User: A lone tryptophan sits in a loop of a mostly helical site on my target, a MarR family transcriptional regulator from Cellulomonas. The binder is an antibody Fv.

Target: MTTDADRSLAGDLTVTLHHLVDVVAEYADDVLTRRHGVTFSQYVFLHVLADLDHPDVTSLARCLRVTKAAVSKRVGGFVDAGWVRTLDDPSHGRRVLLELTDTGRRLVDHARADLEEDLAAAYGATPGVDPRTLHGDLTTLLDSMRAALGTRVPGSPLV

Starting design: VH: EVQLVQSGAEVKKPGESLKISCKGSGYDLTIYLIGWVRQMPGKGLEWMGMINLGMGNTRYSPSFQGQVTISADKSITTAYLQWSSLKASDTAMYYCARMFVPSPLDTDGPWGQGTLVTVSS VL: DIVMTQTPLSSPVTLGQPASISCRSSQSLPDFIARMSLSWLQQRPGQPPRLLIYKLSRRASGVPDRFSGSGAGTDFTLKISRVEAEDVGVYYCMQDHKSGITFGGGTKVEIK

How do they meet?

Advisor: That tryptophan, W83, touches VH T30, VH I31 and VH M55. CDR-H3 lies against the helix bearing H110, while VL supplies salt bridges. Binder residues carry a VH or VL label, target residues carry none, and numbering is sequential along each chain. All structures and shifts in binding here are computed, with no measurement to confirm them. Each round mutates the template, meaning the best design so far.

User: What do VH I31W, VH L33E and VH S103Y do?

Advisor: Predicted binding is much weaker. In the template, VH I31 nestles among W83, T103, R106 and L107, VH L33 lies along R35 to G37, and VH S103 hydrogen-bonds to H110. The variant has no reliable pose, so added bulk and charge are only suspects.

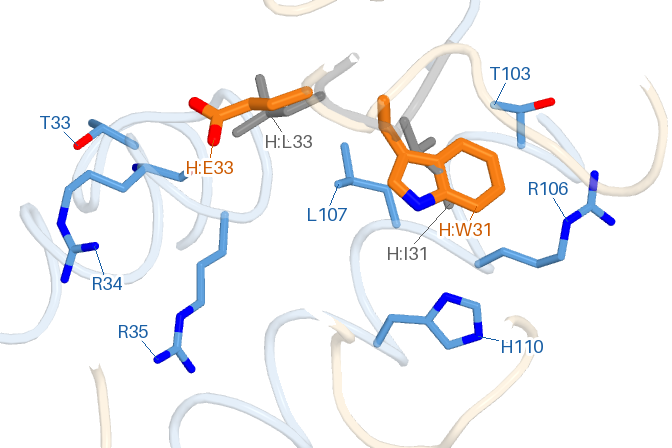
VH I31W and VH L33E near T33, R34, R35, T103, R106, L107 and H110, with old side chains gray, new ones orange and target residues blue. In every panel, a dashed line is a polar contact in that particular model; the text follows the consensus of the predictions, so the two can differ.

User: And VH G54V with VH M55T?

Advisor: They are predicted to destabilize the complex severely. VH G54 originally grazes A81 and W83, and VH M55 rests on W83. Branched side chains may fit poorly here, but the variant cannot be placed with confidence.

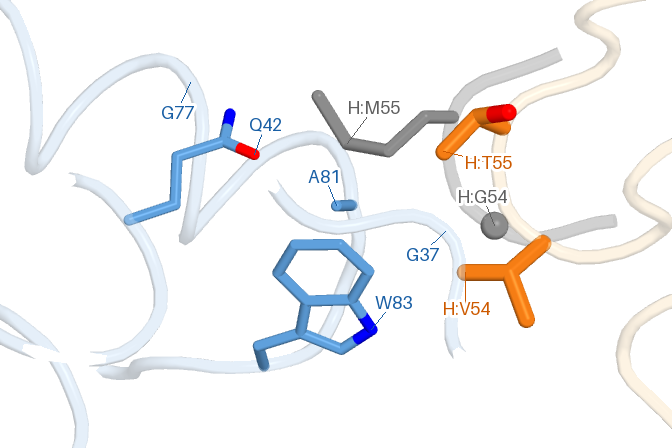
VH G54V and VH M55T near G37, A81 and W83.

User: What about VH L29F with VH M55N?

Advisor: By the model, this is far less likely to bind. VH L29 has no lasting target contact, whereas VH M55 touches W83. Without a trustworthy new pose, the cause stays open.

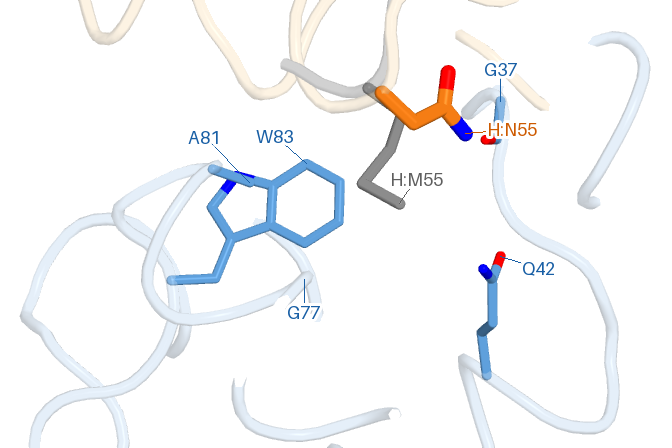
VH M55N, overlaid on the template's pose, near G37 and W83.

User: How about VH G54A, VH S103Y and VH P104Y?

Advisor: The modelled interface deteriorates. VH A54 reaches W83, VH Y103 meets A113, and the hydrogen bond to H110 passes from VH S103 to VH Y104. VH L105 loses D109 and A113, suggesting that the rings displace the loop.

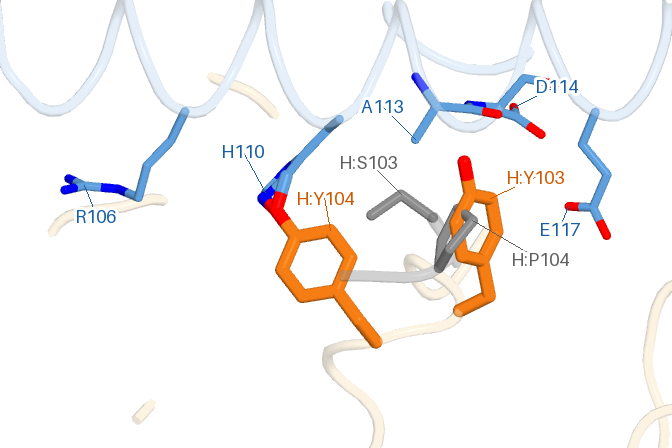
VH S103Y and VH P104Y near H110 and A113, with the old binder overlaid on the new pose.

User: What follows from VH D28Y, VH M55F and VL S37G?

Advisor: Predicted binding is about level, so the template stays. VH F55 keeps W83 and adds Q42, G77 and F78, but VH Y28 gives up the salt bridge to R106. VL G37, like the serine, only brushes R35. Gains and losses may cancel.

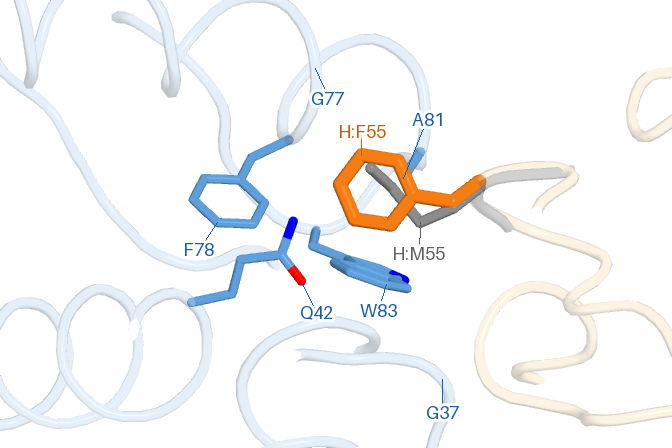
VH M55F near Q42, G77, F78 and W83.

User: And VH I31W with VH M55K?

Advisor: The pair is predicted to diminish binding. VH W31 gains H110 but leaves W83. VH K55 stays on W83 and hydrogen-bonds to the G37 backbone, while VH N52 loses its own bond there. Either mutation could be responsible.

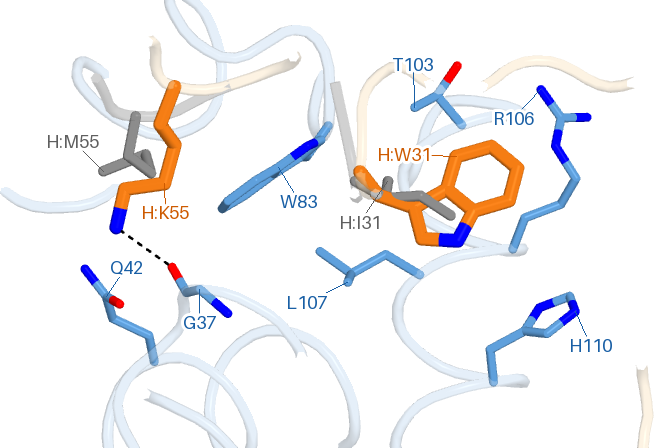
VH I31W and VH M55K near G37, W83, L107 and H110.

User: What do VH L105I and VL F32L do?

Advisor: The modelled interface holds roughly steady, and neither is kept. VH I105 loses H110 but retains D109 and A113; VL L32 loses A121 but retains Y27 and A122. Both spots seem to tolerate another hydrophobic side chain.

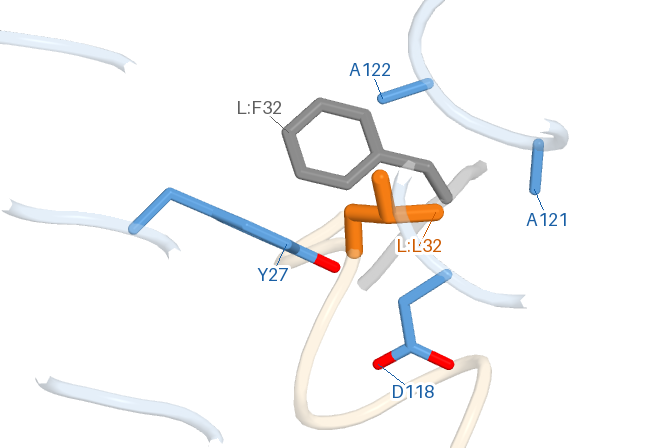
VL F32L near Y27, A121 and A122.

User: What about VH M99R alone?

Advisor: Predicted binding is much stronger, and this becomes the template. The methionine has no steady contact, and the arginine only skims R35 and H36. VL M36 gains E117, while hydrogen bonds from VH N52 to G37 and VH S103 to H110 disappear. These contacts do not explain so large a gain.

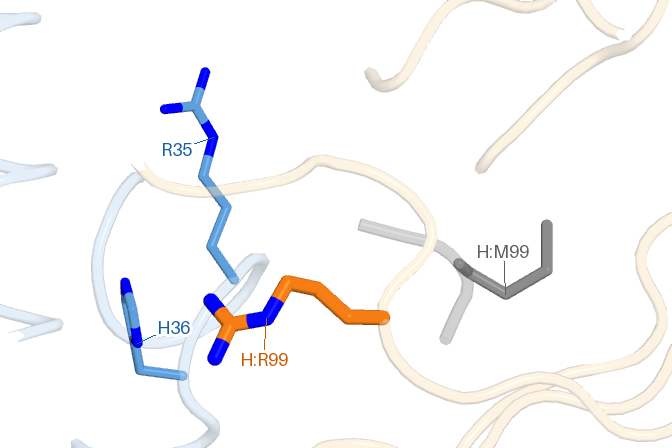
VH M99R near R35 and H36.

User: How do VH L29F and VH M55N fare on this template?

Advisor: They are predicted to diminish binding sharply. VH F29 stays off the target, like the leucine. VH N55 keeps W83 and adds a hydrogen bond to the G37 backbone, but VH N57 loses its bond there and VH T30 its bond to W83, possibly a poor exchange.

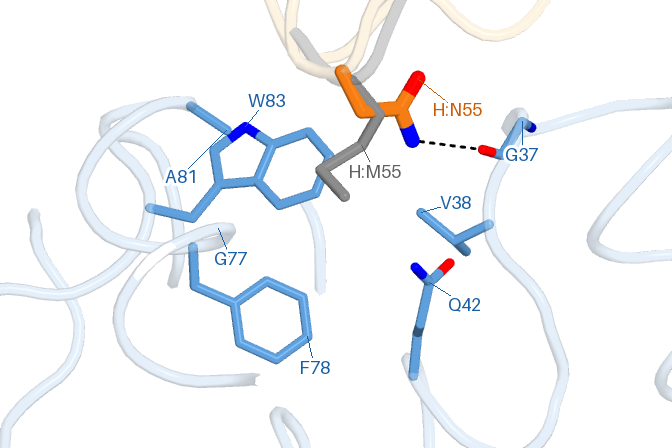
VH M55N near G37, V38 and W83.

User: And VH N52L, VH L53P and VH M55N together?

Advisor: The modelled interface improves, and all three carry forward. VH L52 trades a hydrogen bond to the H36 backbone for packing against H36, G37 and W83. VH N55 bonds to the G37 backbone and touches W83, while VH position 53 still makes no steady contact. Leucine may supply nonpolar cover that the departing methionine gave, though no mutation is isolated.

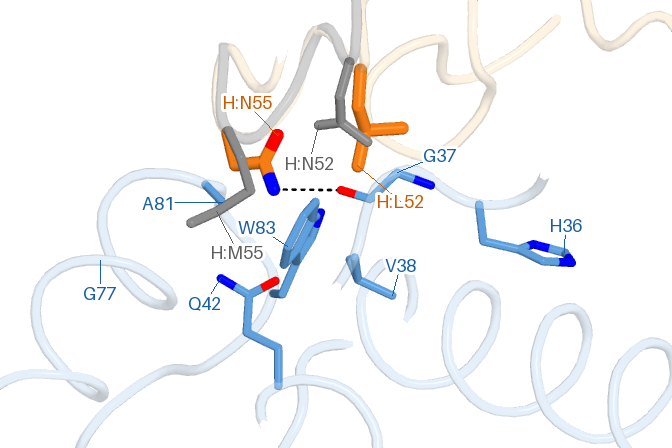
VH N52L and VH M55N near H36, G37 and W83.

User: What about VH L29F with VL K98R?

Advisor: They are predicted to stabilize the complex, and both join the template. VL K98 forms a salt bridge with E26 and merely touches D30; VL R98 bridges to both, plausibly because arginine spreads its charge over a broader group. VH F29 remains off the target, and its share is unknown.

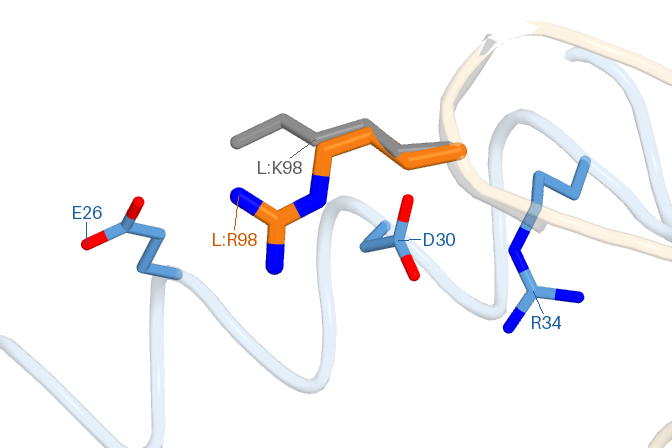
VL K98R near E26, D30 and R34.

User: How does a round with VH N55K and VL R58S go?

Advisor: Predicted binding is far weaker, with no dependable pose. The template has VH N55 against W83 and VL R58 paired with E117. Serine cannot form that salt bridge, which may be part of the cost.

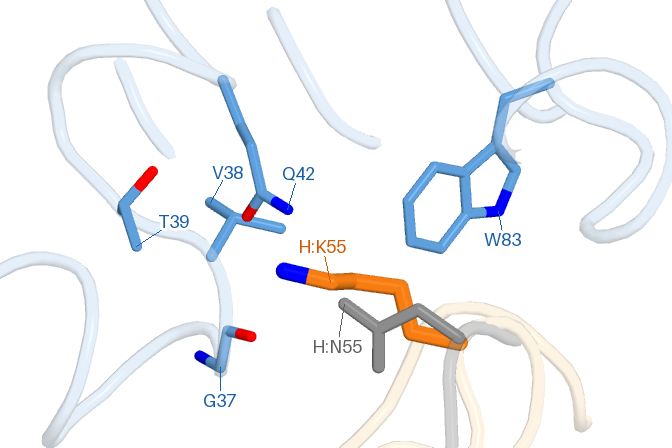
VH N55K, overlaid on the template's pose, near G37, Q42 and W83.

User: And VH I31K by itself?

Advisor: The design is much less likely to bind, by the model. VH I31 sits against W83, R106 and L107. The new pose is uncertain, but lysine would presumably bring charge into a largely nonpolar niche beside an arginine.

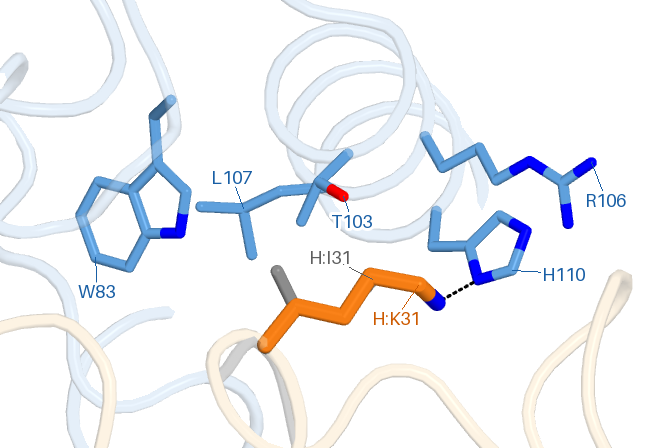
VH I31K near W83, R106 and L107.

User: What do VH L33V, VH N55Y and VH P104E do?

Advisor: The modelled interface deteriorates. VH Y55 adds G77 and F78, but the shorter VH V33 keeps H36 while losing R35 and G37. VH E104 hydrogen-bonds to H110 in place of the proline's contacts with A113, D114 and E117. Lost packing may outweigh the additions.

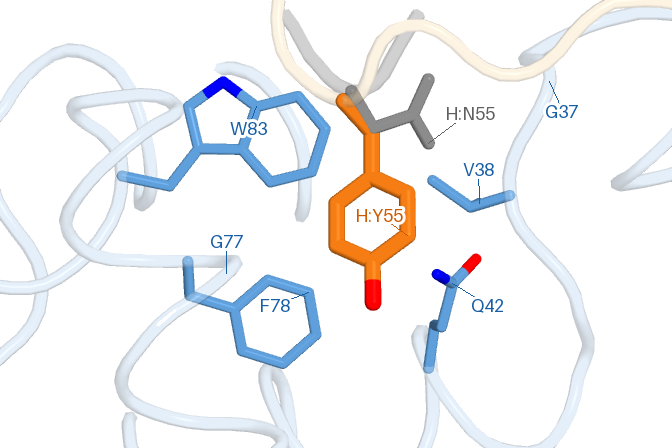
VH N55Y near G77, F78 and W83.

User: How about VH L105P?

Advisor: Predicted binding is essentially unchanged, and the template stands. Proline retains H110 but gives up D109 and A113, so the leucine's wider reach appears dispensable.

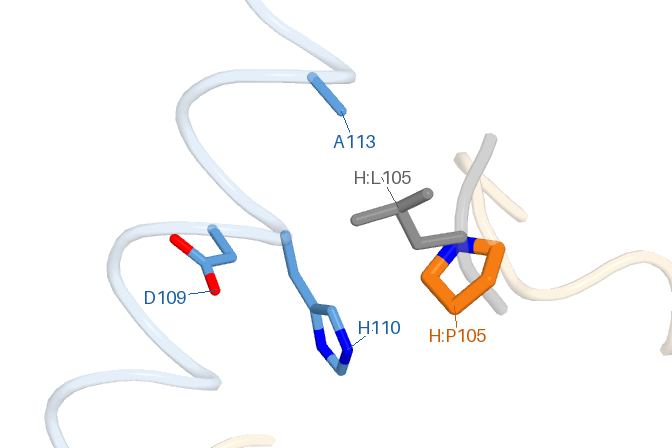
VH L105P near D109, H110 and A113.

User: And VH D106H with VL H97Q?

Advisor: They are predicted to destabilize the complex. VH D106 hydrogen-bonds to H110, whereas VH H106 finds no steady partner, and VH P104 slips off D114 and E117. VL position 97 only grazes R34 either way, making the VH mutation the likelier cause.

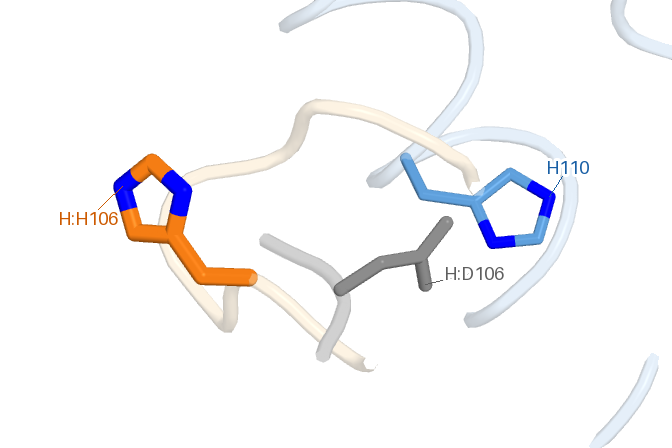
VH D106H near H110.

User: What about VH L52I, VH R99K and VL S37G?

Advisor: Predicted binding is weaker. VH I52 keeps G37 and W83, and VL G37 still brushes R35. VH K99 settles against H110, which the arginine only skims, and VH D106 loses its hydrogen bond there. Lysine may disturb that pairing, but its effect is not isolated.

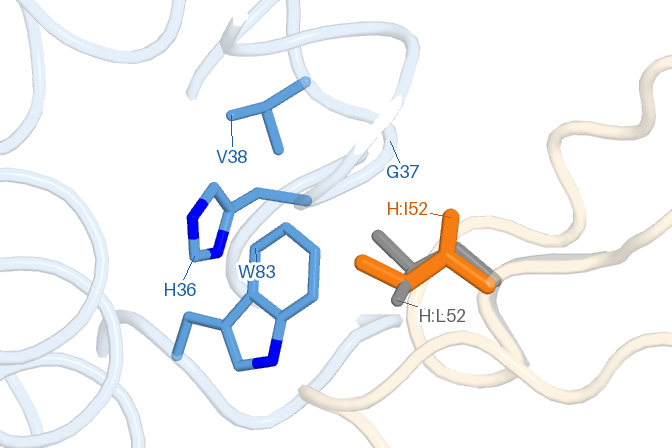
VH L52I near H36, G37, V38 and W83.

User: Which design comes out best overall?

Advisor: The template carrying VH L29F, VH N52L, VH L53P, VH M55N, VH M99R and VL K98R. Its predicted binding is far stronger than the starting design's, and its interface is modelled with confidence.

Final design: VH: EVQLVQSGAEVKKPGESLKISCKGSGYDFTIYLIGWVRQMPGKGLEWMGMILPGNGNTRYSPSFQGQVTISADKSITTAYLQWSSLKASDTAMYYCARRFVPSPLDTDGPWGQGTLVTVSS VL: DIVMTQTPLSSPVTLGQPASISCRSSQSLPDFIARMSLSWLQQRPGQPPRLLIYKLSRRASGVPDRFSGSGAGTDFTLKISRVEAEDVGVYYCMQDHRSGITFGGGTKVEIK

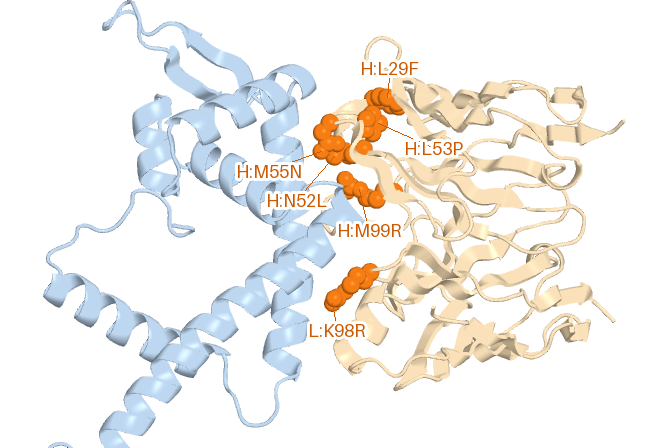
The whole final complex, target pale blue and binder pale orange, with side chains that differ from the start as orange spheres.

User: So what does this target want from a binder?

Advisor: The predictions favor aliphatic side chains around W83 and the stretch from R35 to G37: VH I31, VH L33 and VH L52. VH N55 is favored only in designs that also carry VH L52 and VH P53. Arginine at VH 99 is the clearest single gain, though its mechanism is unclear.

Along the H110 helix, they favor VH P104 for packing and VH D106 for hydrogen bonding, with latitude at VH 105. VL contributes a hydrophobic residue against Y27 from VL 32, plus complementary charges: VL R98 for E26 and D30, VL D96 for R34 and R35, VL K55 for D114 and E117, and VL R58 for E117.

Above all, the predictions argue against lysine at VH 31. With less certainty, since these mutations come in groups, they also disfavor tryptophan there, anything larger than glycine at VH 54, tyrosines at VH 103 and VH 104, and removing the charged partners of H110 and E117.